Researcher: The target is a helix-turn-helix transcriptional regulator from Hyphomicrobiales.

Target sequence: MGKFKTSRGPEKIANLSLRERECLLWVARGKSSWGIGVILGISENTVNFHIKNVMRKLEVTSRTVAAMKAVEFGIIEL

Starting nanobody, numbered sequentially: EVQLVESGGGLVQAGGSLRLSCAASGFTFSEATLYWYRQAPGKEREWVAAINSEGNTDYADSVKGRFTISRDNSKNTVYLQMNSLKPEDTAVYYCNVETETSSGRIGNYWGQGTQVTVSS

This is the structural model for those sequences.
Amino acid sequence: MGKFKTSRGPEKIANLSLRERECLLWVARGKSSWGIGVILGISENTVNFHIKNVMRKLEVTSRTVAAMKAVEFGIIEL
Amino acid sequence: EVQLVESGGGLVQAGGSLRLSCAASGFTFSEATLYWYRQAPGKEREWVAAINSEGNTDYADSVKGRFTISRDNSKNTVYLQMNSLKPEDTAVYYCNVETETSSGRIGNYWGQGTQVTVSS
């Protein structure tokens, strides 16, 4: 499990599951859902499910924006 | 120590309904993501449905509108309601979980499966 920023003062970050963070990290590293599935040993459909849920949690419509937002807020680290 | 036990399979006529159950133990069920997969004779195992800890769901295109995944955290059980069954739905159905292990890694665990046979 990687290190994640904790909430401070009035600002809070979205609570992503461990698998959601793993998928999003590989999105940030430029991998496709198929590629992420190979890396993690899970189906592409499972990867897509996790990414959809991340996008919902972060209130974004793009996986790229989700990954960039997560790095910016310290939810994941490259 | 993770255990998943599927039940509710059987023989049903096309157009009929079945409800599968998967009783789980050995992990924090309320935090887990649960899946149903199926495997027809001579075919690879295929993803059918998913439900995360927050109740968000997704389905394979072939079952959308006919199958509903649900969970009951008080009973540590995940369900698959299967309506409008077709002969093509004939398969062994497997419960599958992704959950954090004691080492902090994600474990992936499978049940033994339950047979569903849809007669035409």

Modeller: The structures and binding effects here are all computed, not measured.

Researcher: The first trial swaps E54D in the nanobody's CDR2 and I106R in CDR3. What happens?

Modeller: Computed binding goes down sharply, and no reliable pose emerges. Originally E54 forms a salt bridge with target K57, and I106 packs against target L18 and R19. Aspartate shortens the reach, while arginine could repel R19; either might be responsible.

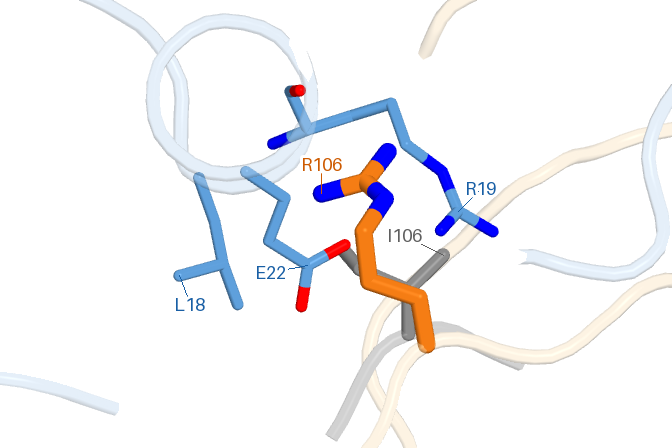
I106R overlaid on the earlier pose near target L18, R19 and E22, with the old side chain gray, the new one orange and target residues blue. Dashes in these pictures mark polar contacts in a single prediction; the text follows the consensus of the predictions, so the two can differ.

Researcher: What about N56T in CDR2?

Modeller: It ranks far worse. The binder's asparagine rests against target R56 and hydrogen-bonds to it. With threonine the docking is uncertain, so the cause is unclear.

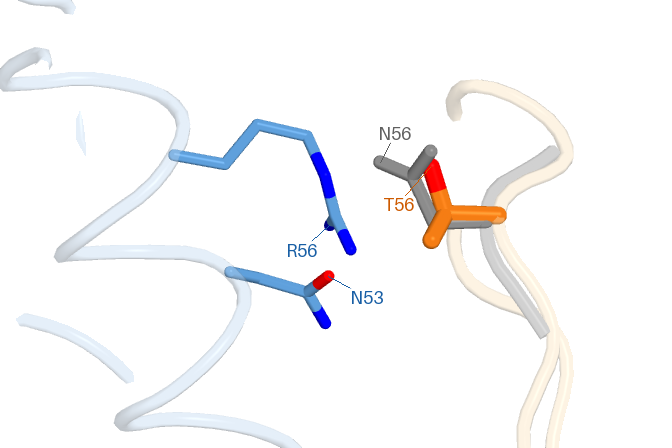
N56T superimposed on the earlier pose, beside target N53 and R56.

Researcher: And A50I in CDR2 with I106W?

Modeller: Computed binding goes down steeply, with no dependable pose. Binder A50 lies against target F49, and I106 against target L18 and R19. Both swaps add bulk, so crowding at either site is plausible.

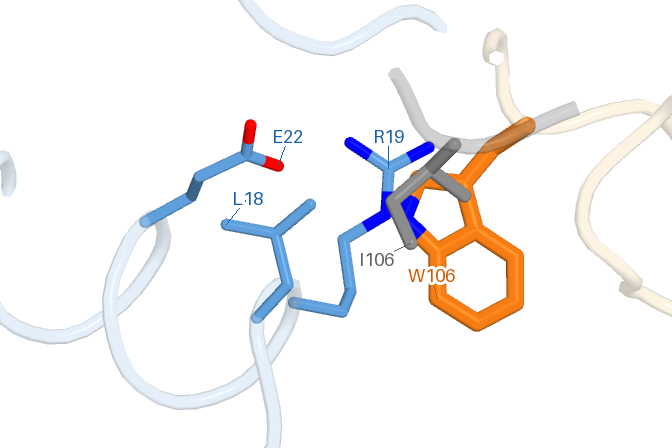
I106W with target L18, R19 and E22.

Researcher: How does G104H in CDR3 fare?

Modeller: It ranks about the same and isn't kept. Glycine and histidine both only graze target L18. Elsewhere, binder N56 loses its hydrogen bond to target R56, at no evident cost.

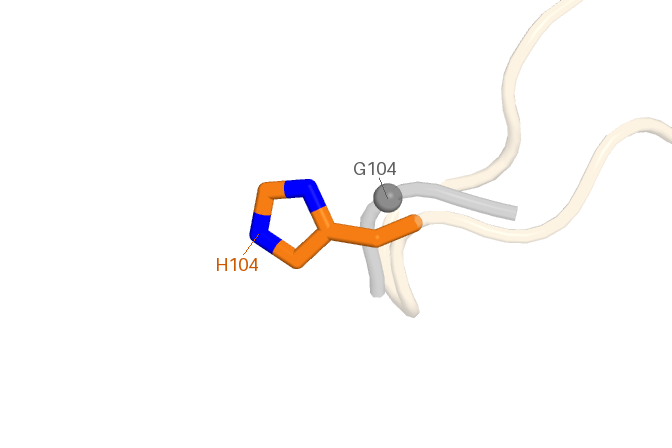
G104H, with no target residue near enough to draw.

Researcher: What does E54H do?

Modeller: The design ranks far worse and has no trustworthy pose. Histidine removes the negative charge paired with target K57, which suggests that salt bridge matters.

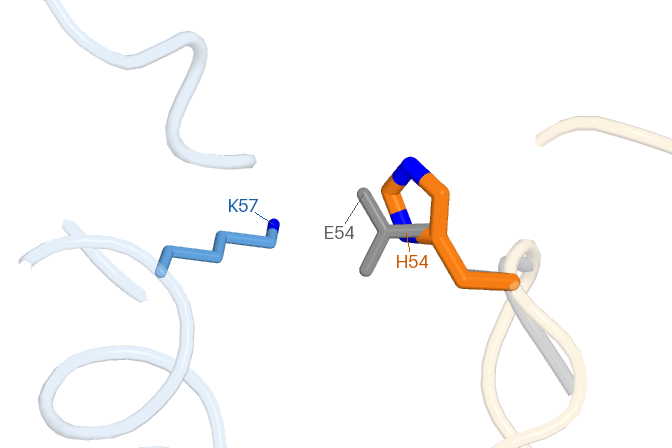
E54H overlaid on the earlier pose, near target K57.

Researcher: Next, Y35I in CDR1 with I51V in CDR2?

Modeller: Computed binding goes up substantially, and this becomes the working design. Y35 packs against target T46 and hydrogen-bonds to target H50, whereas isoleucine merely brushes T46. Binder position 51 hardly reaches target F49 either way. Binder T33 now packs against H50, so perhaps removing the tyrosine lets the surfaces settle together, though neither swap is isolated.

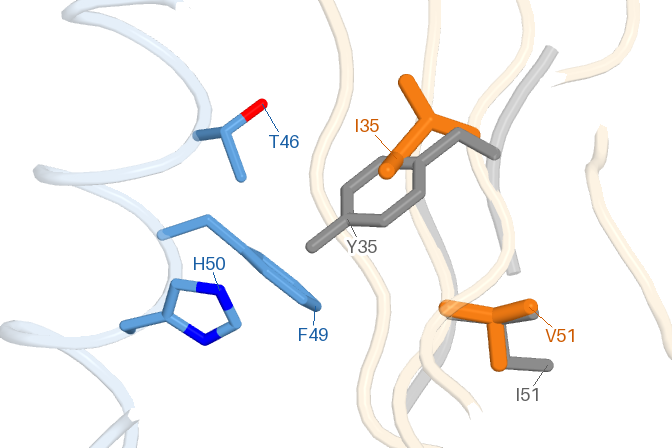
Y35I and I51V with target T46, F49 and H50.

Researcher: What about D58M in CDR2?

Modeller: That ranks far worse, without a convincing pose. The aspartate lies against target F49 and forms a salt bridge with target K52. Methionine could offer packing but no charge, probably the missing ingredient.

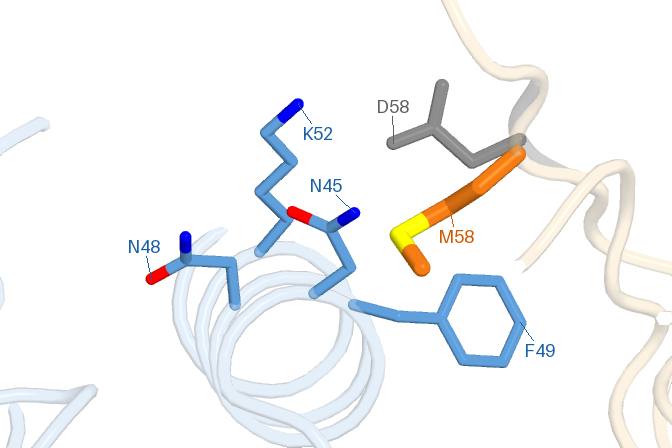
D58M placed on the earlier pose, among target N45, N48, F49 and K52.

Researcher: And N52D with N56T, both in CDR2?

Modeller: Computed binding goes down. Binder D52 keeps asparagine's packing on target F49 and adds a hydrogen bond to target N53, but sits near the like-charged target E20. Binder T56 hydrogen-bonds to target R56, where asparagine now only packs. Repulsion may contribute, but N56T also hurt on its own earlier.

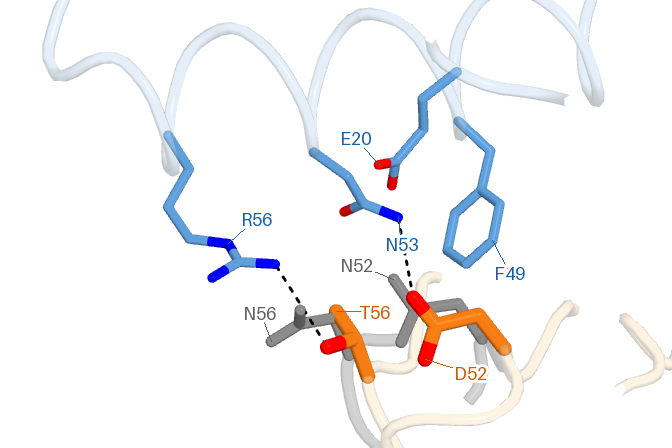
N52D and N56T with target E20, F49, N53 and R56.

Researcher: How does A50Q turn out?

Modeller: It ranks far worse. Alanine packs only on target F49; glutamine also packs on target T46 and hydrogen-bonds to it and to the target's N45 backbone. Binder E54 gains a salt bridge to target R56, and binder N56 meets F49. However, framework residues Y37 and W47 both lose their hydrogen bonds to T46. The new contacts seem to displace more valuable ones.

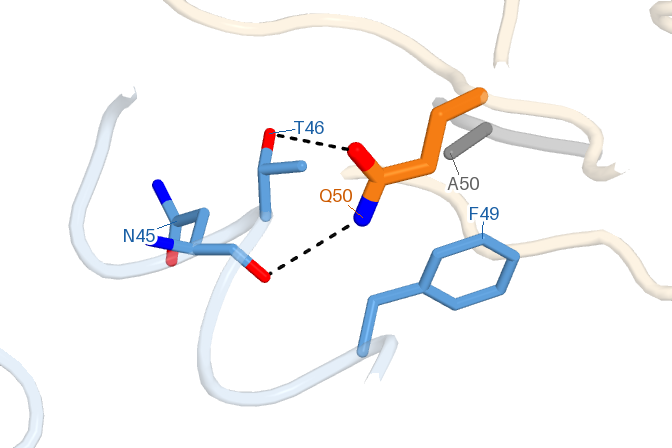
A50Q beside target N45, T46 and F49.

Researcher: What about I106V?

Modeller: Computed binding goes up, so valine joins the working design. It preserves the packing on target L18 and R19, and binder E98 regains packing against R19. Being one methyl group smaller may leave room for that.

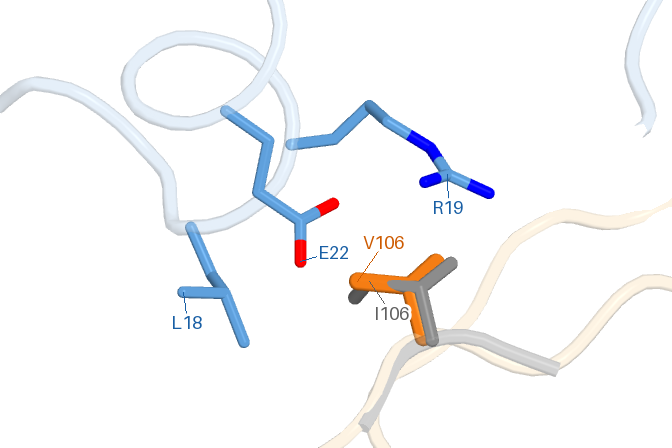
I106V beside target L18, R19 and E22.

Researcher: And A50V?

Modeller: This one ranks worse. Valine still meets target F49, and binder N56 gains packing there plus a hydrogen bond to target R56. But three binder contacts disappear: T33 with F49, Y37's hydrogen bond to target T46, and E98's packing on target R19. Even modest bulk here appears to shift the fit.

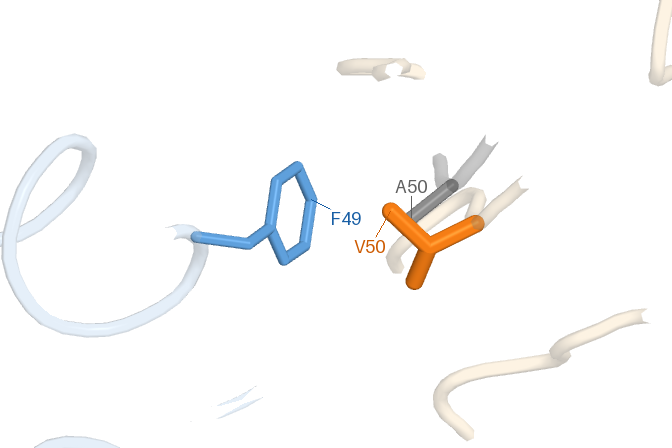
A50V against target F49.

Researcher: What comes of T33D with I35S in CDR1?

Modeller: Computed binding goes down heavily, leaving the pose unresolved. T33 packs against target F49 and H50, while I35 skims target T46. A charge beside those rings could be costly, as could losing isoleucine's hydrophobic bulk.

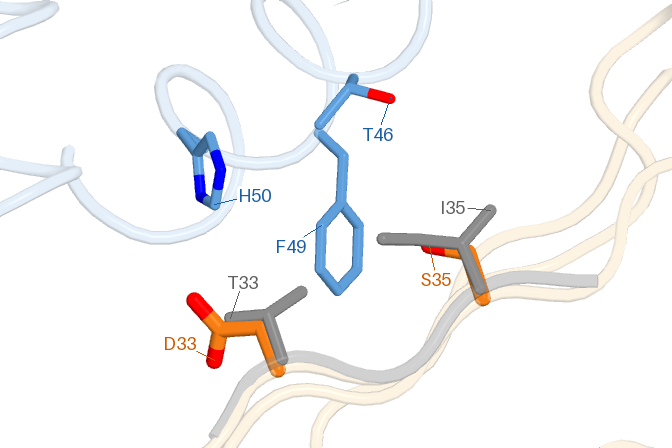
T33D and I35S with target T46, F49 and H50.

Researcher: And E54D with N56I?

Modeller: The pair ranks far worse. Binder D54 retains the salt bridge to target K57. Binder I56 packs on target R56, where asparagine by now only brushes target F49, N53 and R56. These contacts don't explain the drop.

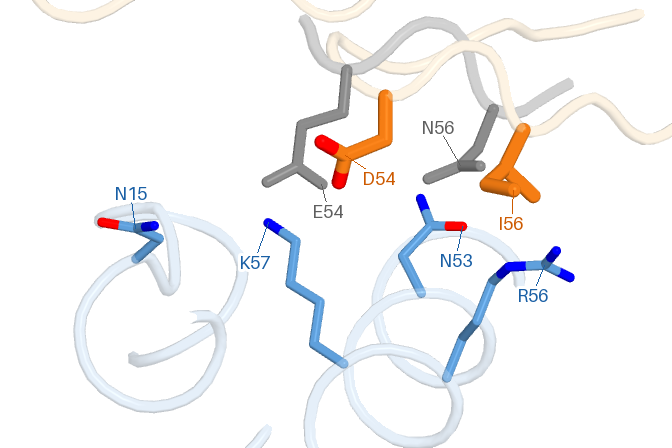
E54D and N56I with target N15, N53, R56 and K57.

Researcher: What does T33W do?

Modeller: Computed binding goes down a long way, and no credible pose remains. Threonine fits against target F49 and H50, where tryptophan is probably too large.

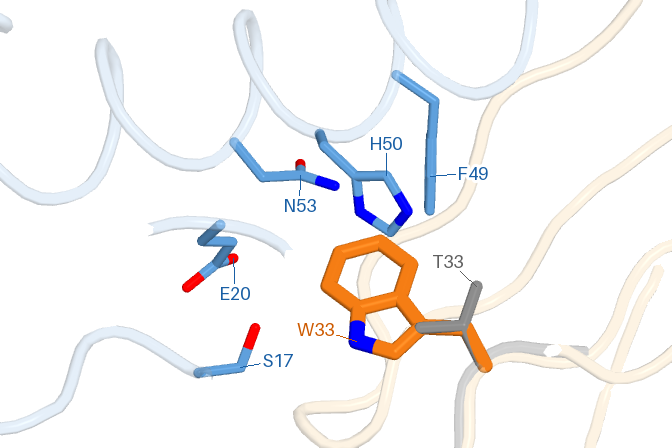
T33W overlaid on the earlier pose, near target S17, E20, F49, H50 and N53.

Researcher: How about T57S in CDR2?

Modeller: The ranking is essentially unchanged, and threonine stays. Both side chains have only marginal contact with target F49, so the methyl group seems to matter little.

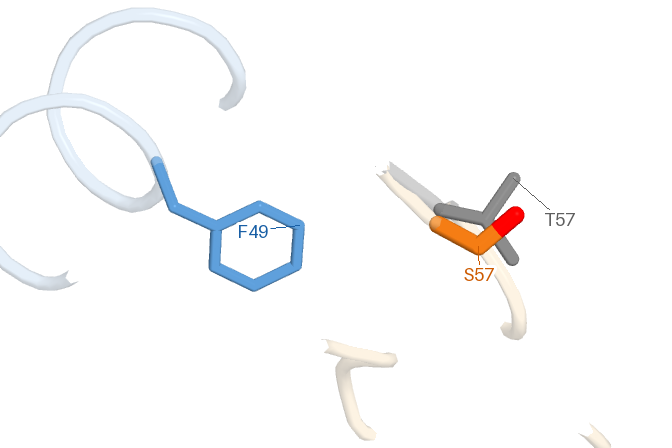
T57S near target F49.

Researcher: And E31S in CDR1 with G104H?

Modeller: Together they rank better and enter the working design. Binder position 31 has no persistent target contact before or after. H104 grazes target L18, as glycine does, and now target E22 too, while binder E100 gains a hydrogen bond to L18's backbone. G104H alone was neutral in an earlier background, so the gain could come from E31S, the combination or the changed surroundings.

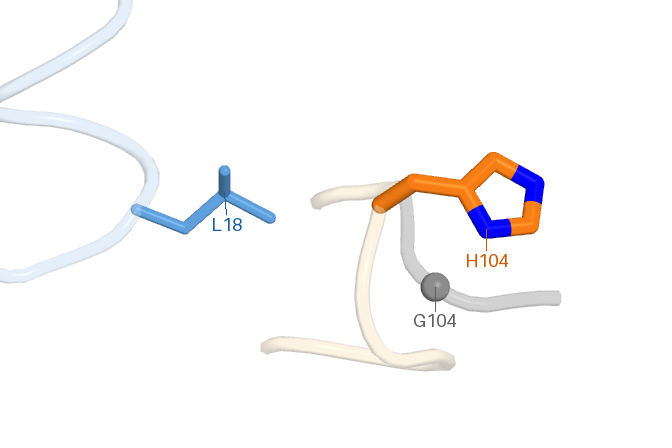
G104H near target L18.

Researcher: Which design comes out best overall?

Modeller: That last one, carrying E31S, Y35I, I51V, G104H and I106V. It ranks far better than the start, with a confidently predicted interface.

Final sequence: EVQLVESGGGLVQAGGSLRLSCAASGFTFSSATLIWYRQAPGKEREWVAAVNSEGNTDYADSVKGRFTISRDNSKNTVYLQMNSLKPEDTAVYYCNVETETSSHRVGNYWGQGTQVTVSS

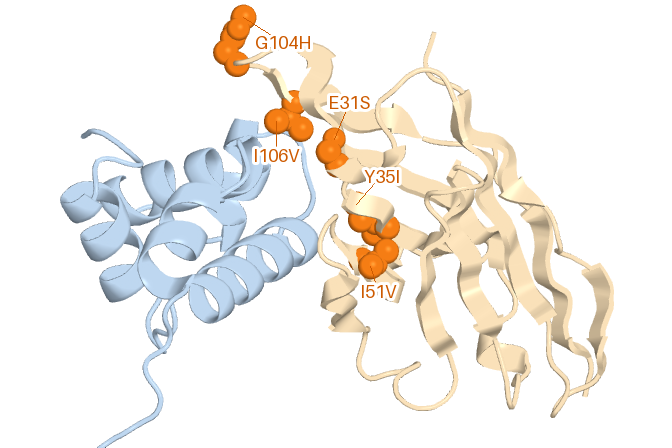
The final complex, target pale blue and binder pale orange, with side chains that differ from the start as orange spheres.

Researcher: So what does this target want from a binder?

Modeller: The predictions favor a close fit around target F49, supplied by binder T33, W47, A50, N52 and D58, with alanine at 50 and compact threonine at 33. Framework Y37 and W47 hydrogen-bond to target T46, and CDR3 N108 to the target's G41 backbone.

They also favor acidic side chains facing the target's positive charges: binder E54 with K57, D58 with K52, and E98 with R19. Target L18 and R19 suit a small hydrophobic valine at binder 106, with binder E100 holding L18's backbone. Isoleucine at binder 35 is favored over tyrosine, at least alongside I51V.

Avoid enlarging binder 33 or 50 and neutralizing 54 or 58. Be wary of replacing binder N56, putting bulk or positive charge at 106, or placing an acid near target E20. Extra hydrogen bonds are no guarantee of better predicted binding, especially when they disturb those to target T46.